# Swapping residues in an antibody Fv against a Posidoniimonas corsicana helix-turn-helix domain protein

Target sequence: MQQTTRVLDSCRLPVIHIDTLAEHLRVERRWIINHWLKYDGPAGPCPHWRDGQNTFFHVGDLDEWTHRRCLPENR

Starting Fv: VH: EVQLVESGGGLVKPGGSLKLSCAASGFTFSSYYMSWVRQTPEKRLEWVATINDDGSSKYYPDSVKGRFTISRDNAKNSLYLQMSSLRSEDTAMYYCARFNLGLDLSEDSTYWGQGTSVTVSS VL: EIVLTQSPALMAASPGEKVTITCSVSLSSGLALMFWYQQKSETSPKPWIYGTSNLVSGVPVRFSGSGSGTSYSLTISSMEAEDAATYYCQQQLGSLNTFGGGTKLEIK

Backbone model:
């Protein structure tokens, strides 16, 4: 049986802004840009979209992408 | 080859101060977040501090906040931990570490130094 | 605050026995990956498993890691005497790092 924090916080939107993500990960925004958005490994860059100068992520896509990079074929 | 070499440990009295150093080599030091971790005599591992790449952001657990200050000198490839108001529970082996922040999936992303020993005793 | 609870704190296994060490996370970020370290007497902890399931080079293939969310494990498919050590899990969440309390594994 597995639990995740996201399941327990069902009132939250499944979308996160890059600045909120940076605060959650306790890194700077530029760290996410340089290491996730400009990621050049086989799994491809982190899925995201822009709305004007704002960058957003689907949380499920982040979770899937983070784990996909662990797969032997994507390293 | 990545190397992290700690120094500056020793015996101090409660309430005293000590500054630890870590000499880094084998990588572009200024591009990485750096951390201090300690291992107590009971063999528990405890995170102590993290500093970002240019030194502008510093993070601490409540147990050391206000007493410890992490700093870095990127020109000298050096990491520091200034410890003040030392207590007996600060007795530990202190390690300099480069962690991958859980975001970099390379086996080479996590390194530990050999440690420097700090004993806080009357 | 995130707390990692390792279970068991102490165990022993006979040669050839399967060993499972667990690491439970009190609060999952949904994005965290688990790291495992092996430590033997008089040495610093050594990276053993990174990114939940990837073995560090030189780690025997009898070791494996798995898990997601709040439950992670390190498994030794067939215990050998050299595997006696203390194992620590670590969750890295950006600049905060959390360690489990350790599992001391002894050979019978």
């Amino acid at each position: 049986m597995q639990q995740t924090t996201r399941v327990l916080d069902s009132c939250r939107l499944p979308v996160i802004h890059i600045d909120t993500l940076a605060e959650h990960l306790r890194v700077e925004r530029r760290w996410i840009i340089n290491h996730w958005l400009k990621y050049d490994g086989p799994a491809g860059p982190c899925p995201h979209w822009r709305d004007g100068q704002n960058t957003f992520f689907h949380v499920g896509d982040l979770d899937e992408w983070t784990h996909r990079r662990c797969l032997p074929e994507n390293r | 080859e990545v190397q992290l070499v700690e120094s500056g440990g020793g015996l101090v009295k409660p309430g005293g101060s000590l500054k630890l150093s870590c000499a880094a080599s084998g990588f572009t030091f200024s591009s990485y977040y750096m951390s201090w971790v300690r291992q107590t005599p009971e063999k528990r591992l405890e995170w102590v501090a993290t500093i970002n790449d240019d030194g502008s952001s510093k993070y601490y657990p409540d147990s050391v906040k206000g007493r410890f200050t992490i700093s870095r000198d990127n020109a000298k490839n050096s990491l520091y931990l200034q410890m003040s108001s030392l207590r007996s529970e600060d007795t530990a082996m202190y390690y300099c570490a480069r962690f991958n922040l859980g975001l970099d999936l390379s086996e080479d992303s996590t390194y530990w130094g050999q440690g420097t020993s700090v004993t806080v005793s009357s | 605050e995130i707390v990692l609870t390792q279970s068991p704190a102490l165990m022993a296994a006979s040669p050839g026995e399967k060993v499972t060490i667990t690491c439970s996370v009190s609060l999952s970020s949904g994005l965290a990956l688990m790291f495992w370290y092996q430590q033997k007497s008089e040495t610093s902890p050594k990276p053993w498993i990174y990114g939940t399931s990837n073995l560090v080079s030189g780690v025997p293939v009898r070791f494996s890691g798995s898990g997601s969310g709040t439950s992670y494990s390190l498994t030794i498919s067939s215990m050998e005497a050299e595997d006696a050590a203390t194992y620590y899990c670590q969750q890295q969440l950006g600049s905060l790092n959390t360690f489990g309390g350790g599992t001391k594994l002894e050979i019978k």

The site on this helix-turn-helix protein combines helical residues, including H24, L25, R30, W31 and much of V59 to C70, with loop residues such as R26, V27, E28 and R75. Binder residues are labelled VH or VL and numbered sequentially along each chain; unlabelled residues are the target's. All structures and binding effects here are model predictions, and none has been measured.

Each round is built on and compared with the reference, the best design so far.

## Round 1: L to N at VL position 31

VL L31 rests against L62. With N there, the predicted hold on the target is looser. The variant cannot be placed reliably, but N may give up a nonpolar contact without reaching a polar partner.

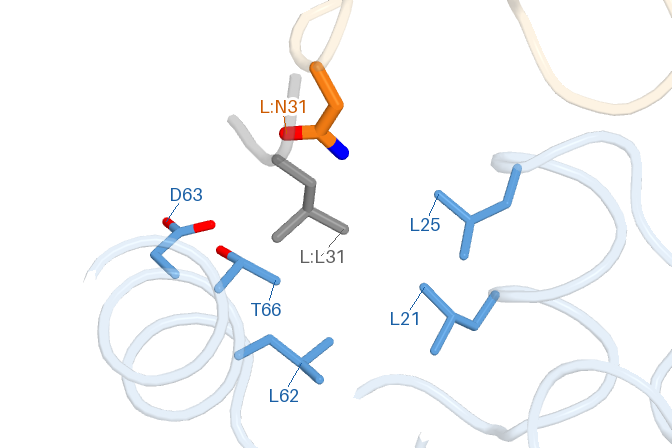
L to N at VL position 31 near L62, D63 and T66, with the old side chain gray, the new one orange and target residues blue. Throughout, dashed lines are the polar contacts of just the one model drawn; a bond that most other predictions lack is treated as absent in the text.

## Round 2: Y to G at VH position 33, L to A at VL position 93

VH Y33 lies against V27 and W31 and hydrogen-bonds to E28, while VL L93 touches L25. In predicted binding, the pair is a large step backward. No dependable pose emerges. Both swaps strip away hydrophobic surface, and either could be responsible.

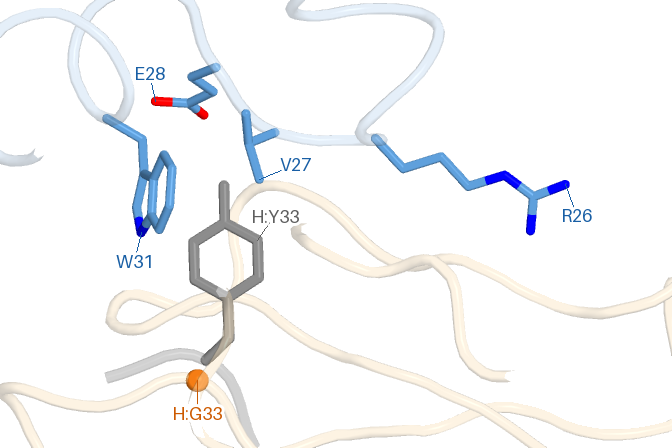
Y to G at VH position 33, with V27, E28 and W31.

## Round 3: G to L at VL position 94

VL G94 only grazes L25 and V27. With L in place, the Fv is expected to bind worse. Its pose is uncertain, though this spot in CDR-L3 may need glycine's small size or backbone freedom.

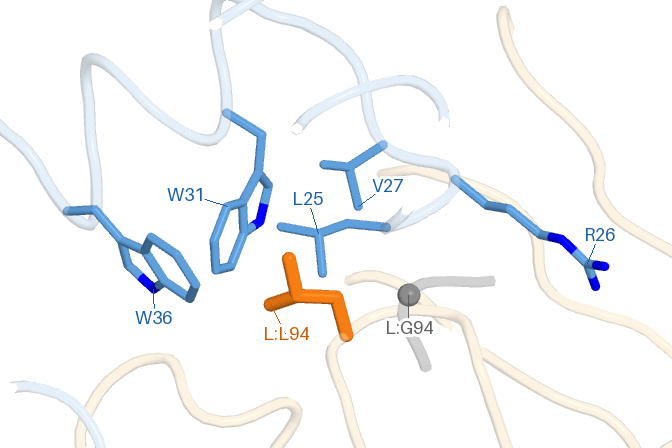
G to L at VL position 94, with L25, R26 and V27.

## Round 4: S to F at VL position 53

VL S53 has no consistent partner on the target. The swap tightens the predicted hold and joins the reference.

VL F53 nestles against H67, C70, L71 and P72, and VH Y59 picks up a hydrogen bond to E28. The ring probably covers a largely nonpolar patch that serine is too small to use.

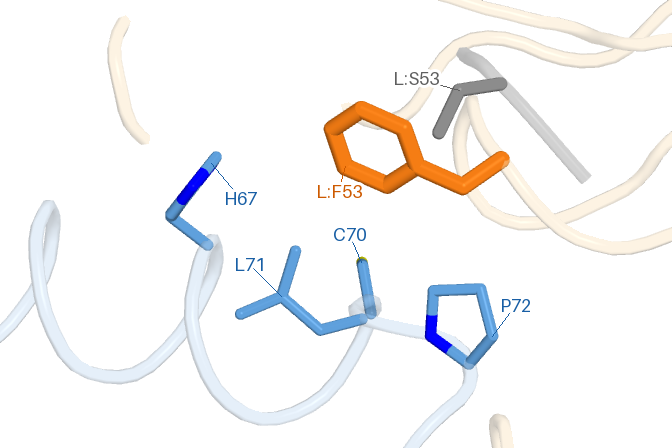
S to F at VL position 53, with H67, C70, L71 and P72.

## Round 5: Y to A at VH position 33, N to Y at VH position 52

VH Y33 contacts V27, E28 and W31, and VH N52 also hydrogen-bonds to E28. In modelled binding, this is a step back from the reference.

VH A33 loses touch with the target. VH Y52 meets V27, E28 and W31 and bonds to the R26 backbone, but positions 33, 52 and 59 of VH all lose their E28 hydrogen bonds. A relocated ring apparently cannot replace that network.

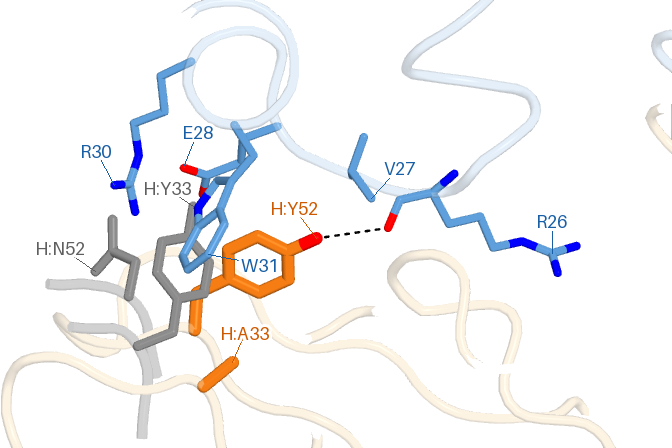
Y to A at VH position 33 and N to Y at VH position 52, with R26, V27, E28 and W31.

## Round 6: S to A at VH position 57, G to I at VH position 102

VH S57 hydrogen-bonds to E28, and the VH G102 backbone to R69. The variant is expected to bind about the same, so the reference stays.

VH A57 merely brushes E28, while VH I102 keeps the backbone bond. The serine hydroxyl may be dispensable, or the two effects may cancel.

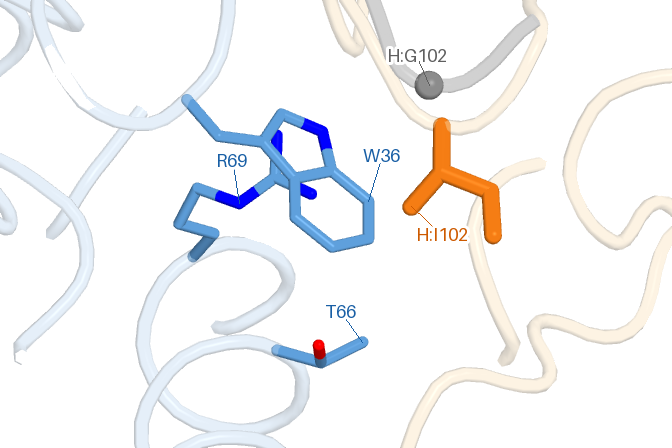
G to I at VH position 102, with W36, T66 and R69.

## Round 7: Y to Q at VH position 33

This swap replaces the ring that meets V27 and W31 and the hydroxyl that meets E28. The computed hold is looser, and the pose is unresolved. Q can hydrogen-bond, but presumably cannot replace the flat aromatic surface.

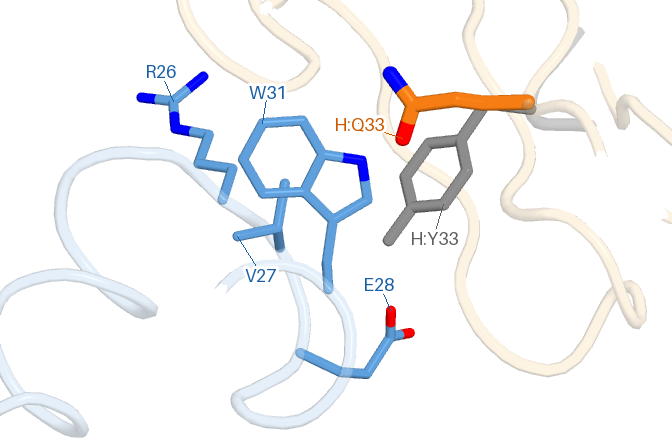
Y to Q at VH position 33, with V27, E28 and W31.

## Round 8: G to V at VH position 102, L to R at VH position 105

VH G102 offers only its backbone bond to R69, and VH L105 leans on R69 and C70. In predicted binding the pair is an improvement, and both swaps carry forward.

VH V102 keeps that bond and takes over contact with W31 and H35 from VH L103. The backbones of VH L103 and VH R105 now bond to R75. CDR-H3 seems to settle into a better fit, though neither swap can be credited alone.

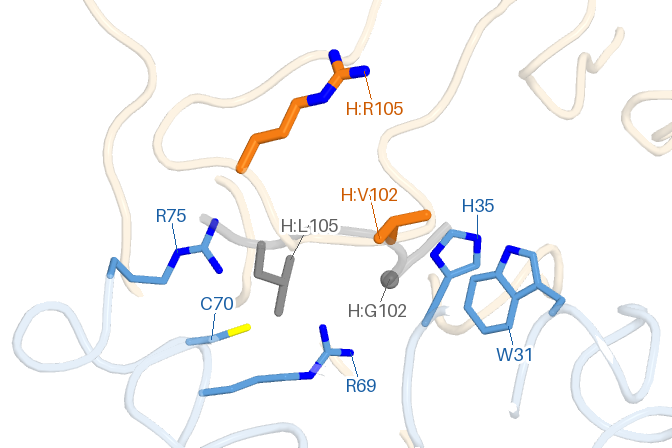
G to V at VH position 102 and L to R at VH position 105, with W31, H35, R69 and R75.

## Round 9: Y to Q at VH position 59, N to M at VL position 54

VH Y59 lies along R26, and VL N54 at this stage bonds to the C70 backbone. With both replaced, the Fv is predicted to bind much worse. There is no trustworthy pose; losing the ring, the amide or both could explain the drop.

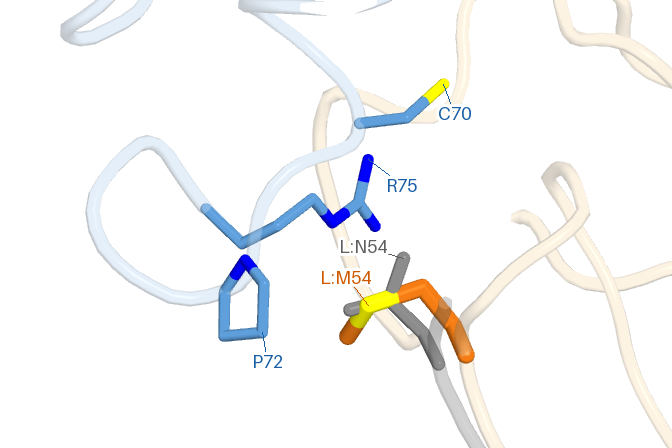
N to M at VL position 54, with C70, P72 and R75.

## Round 10: Y to R at VH position 33

VH Y33 still bridges V27, E28 and W31. With R there, the predicted hold is far looser.

VH R33 forms a salt bridge with E28 but loses the V27 and W31 contacts. Charge pairing seems a poor trade for aromatic packing, consistent with every replacement tried here removing the ring.

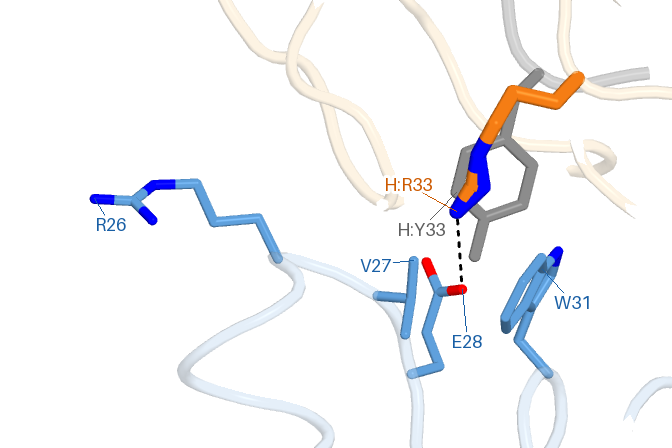
Y to R at VH position 33, with V27, E28 and W31.

## Round 11: G to K at VL position 94, S to R at VL position 95

VL G94 skims L25 and V27. VL S95 makes a backbone-to-backbone hydrogen bond with L25, and both touches R26 and bonds to its backbone. Modelled binding takes a large step backward.

The pose cannot be pinned down. Long, positive side chains could crowd this close approach or repel R26.

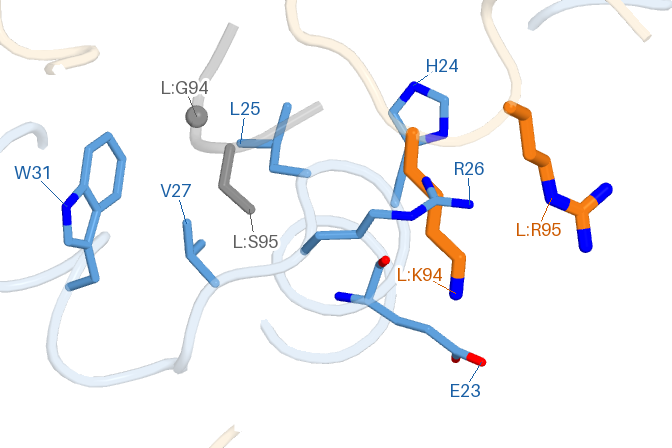
G to K at VL position 94 and S to R at VL position 95, laid onto the earlier design's pose near L25, R26 and V27.

## Round 12: L to P at VL position 96

VL L96 sits against R26. With P in place, the Fv is expected to bind worse.

VL P96 hardly reaches R26. Contacts shift elsewhere too: VH Y33 loses its E28 bond, VL F53 leaves P72, and VH L103 trades R75 for R69. Proline's short, rigid ring may alter how the whole Fv sits.

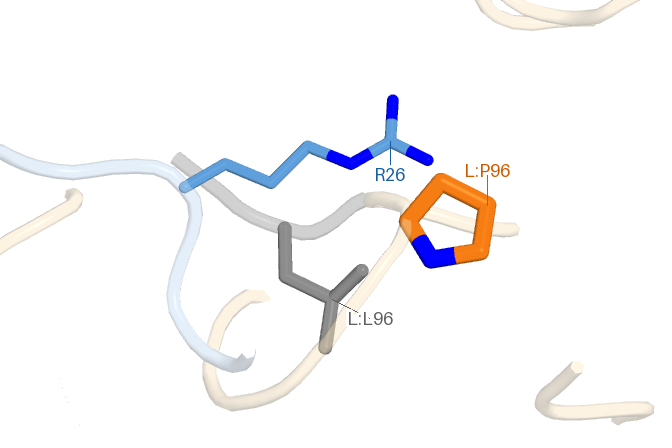
L to P at VL position 96 beside R26, with the old binder laid onto the new pose.

## Round 13: G to M at VL position 94

VL G94 has only glancing contact with L25 and V27. The swap makes the computed hold far looser.

VL M94 gains little, just brushing L25 and R26, and VL S95 loses its backbone bond with L25. As with L and K, a side chain here probably disturbs the loop's approach.

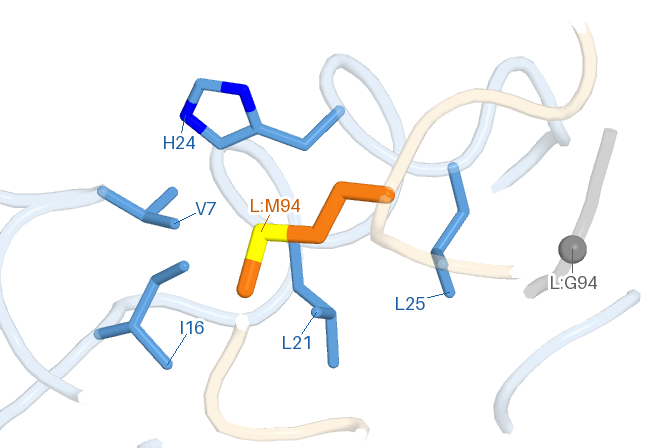
G to M at VL position 94 near H24 and L25, with the old binder laid onto the new pose.

## Round 14: S to G at VL position 95

VL S95 engages both L25 and R26. In predicted binding, G is a step down from the reference.

The backbone bond with L25 survives, but the R26 contacts go, as does the bond from VH V102 to R69. Serine's small polar side chain likely helps anchor the loop.

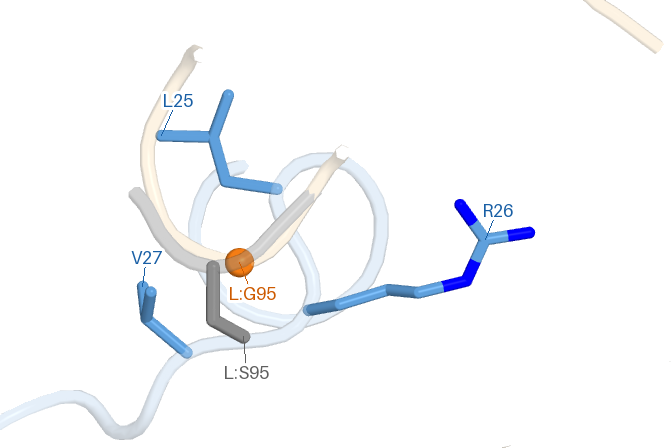
S to G at VL position 95, with L25, R26 and V27.

## Round 15: L to Q at VL position 31

VL L31 touches L62. With Q in place, the Fv is predicted to bind better, and this becomes the reference.

VL Q31 keeps L62, adds W36 and hydrogen-bonds to H24 and D63, while VL L93 also gains contact with H24. Q is one methylene longer than the N of round 1, which plausibly lets it pack and still reach polar partners.

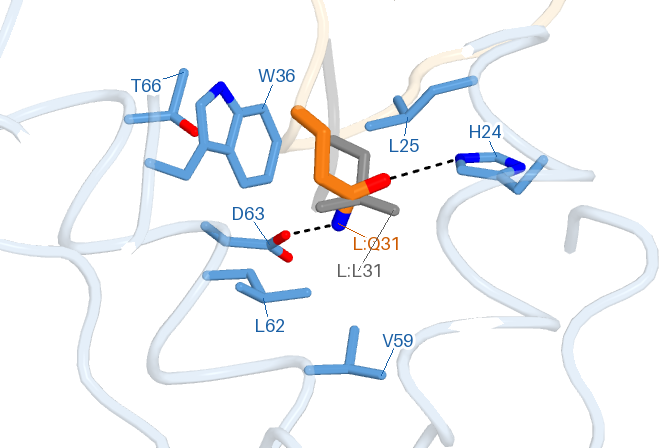
L to Q at VL position 31, with H24, W36, L62 and D63.

## Round 16: M to F at VL position 34, V to A at VL position 56

Neither original residue makes lasting contact with the target. The predicted hold is tighter, and both swaps are kept.

The new residues stay off the target too. Elsewhere, VH S57 sits closer against E28 and the VH L103 backbone bonds to Y39, while VH Y59 loses a bond to the R26 backbone. The effect may be indirect; the contacts do not clearly explain it.

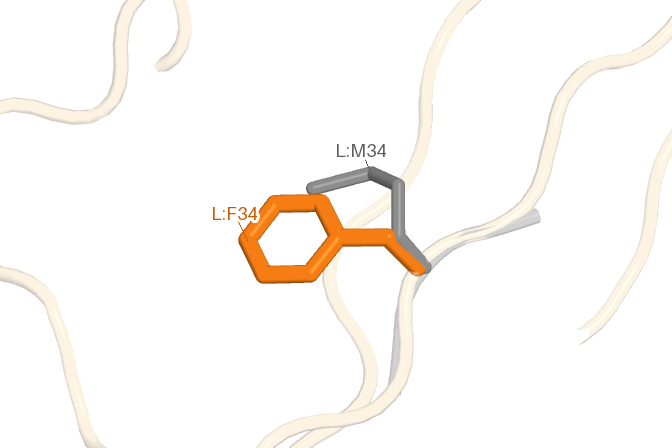
M to F at VL position 34, with no target residue close enough to draw.

## Round 17: L to V at VL position 93, G to E at VL position 94

VL L93 covers H24 and L25, and VL G94 grazes L25. In computed binding, the pair falls far behind the reference.

No reliable pose results. V may be too short, but the earlier swaps of VL G94 suggest that losing glycine could be enough.

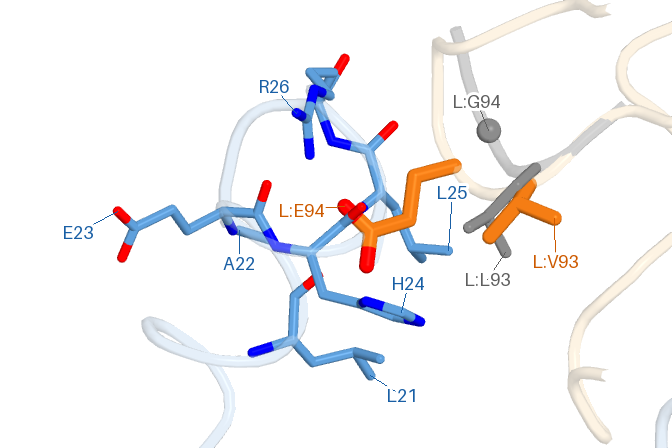
L to V at VL position 93 and G to E at VL position 94, laid onto the earlier design's pose near H24, L25 and R26.

## Round 18: V to P at VH position 102, S to T at VL position 29

VH V102 contacts W31, H35 and Y39 and bonds to R69 through its backbone; VL S29 skirts H24. The variant is expected to bind about the same, so neither swap is kept.

VH P102 retains everything but Y39, and VL T29 remains peripheral. VH L103 loses its Y39 bond and VH S57 its packing with E28, seemingly at little cost.

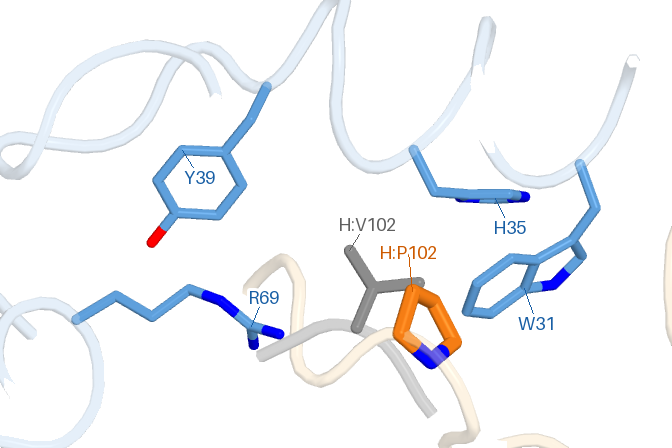
V to P at VH position 102, with W31, H35, Y39 and R69.

## The best design

The round 16 design is the best overall, with a confidently modelled interface and far better predicted binding than the start. It carries VH V102 and R105, plus VL Q31, F34, F53 and A56.

Final Fv: VH: EVQLVESGGGLVKPGGSLKLSCAASGFTFSSYYMSWVRQTPEKRLEWVATINDDGSSKYYPDSVKGRFTISRDNAKNSLYLQMSSLRSEDTAMYYCARFNLVLDRSEDSTYWGQGTSVTVSS VL: EIVLTQSPALMAASPGEKVTITCSVSLSSGQALFFWYQQKSETSPKPWIYGTFNLASGVPVRFSGSGSGTSYSLTISSMEAEDAATYYCQQQLGSLNTFGGGTKLEIK

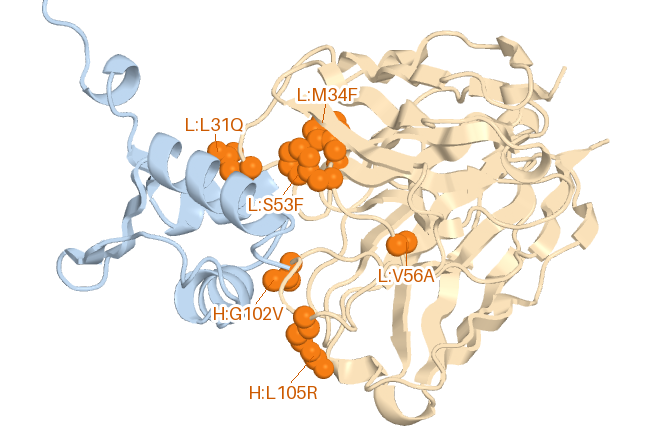
The final complex, with the target pale blue, the binder pale orange and side chains that differ from the start as orange spheres.

## What this target wants from a binder

Around V27, E28 and W31, the predictions favor tyrosine at VH 33, supported by hydrogen bonds to E28 from VH N52, S57 and Y59. VH D53 and D54 pair with R30 in the model, though neither was varied. VH 102 appears tolerant, with G, I, V and P all keeping the backbone bond to R69.

In VL, they favor an aromatic ring at 53 for the H67 to P72 patch, and glutamine's reach at 31 for H24 and D63. Along H24 to R26, they favor keeping VL L93, G94, S95 and L96 together.

The models argue against removing the VH Y33 ring, even for a salt bridge, and against bulky side chains at VL 94, asparagine at VL 31 or proline at VL 96. Replacing VH Y59 and VL N54 together also looks costly.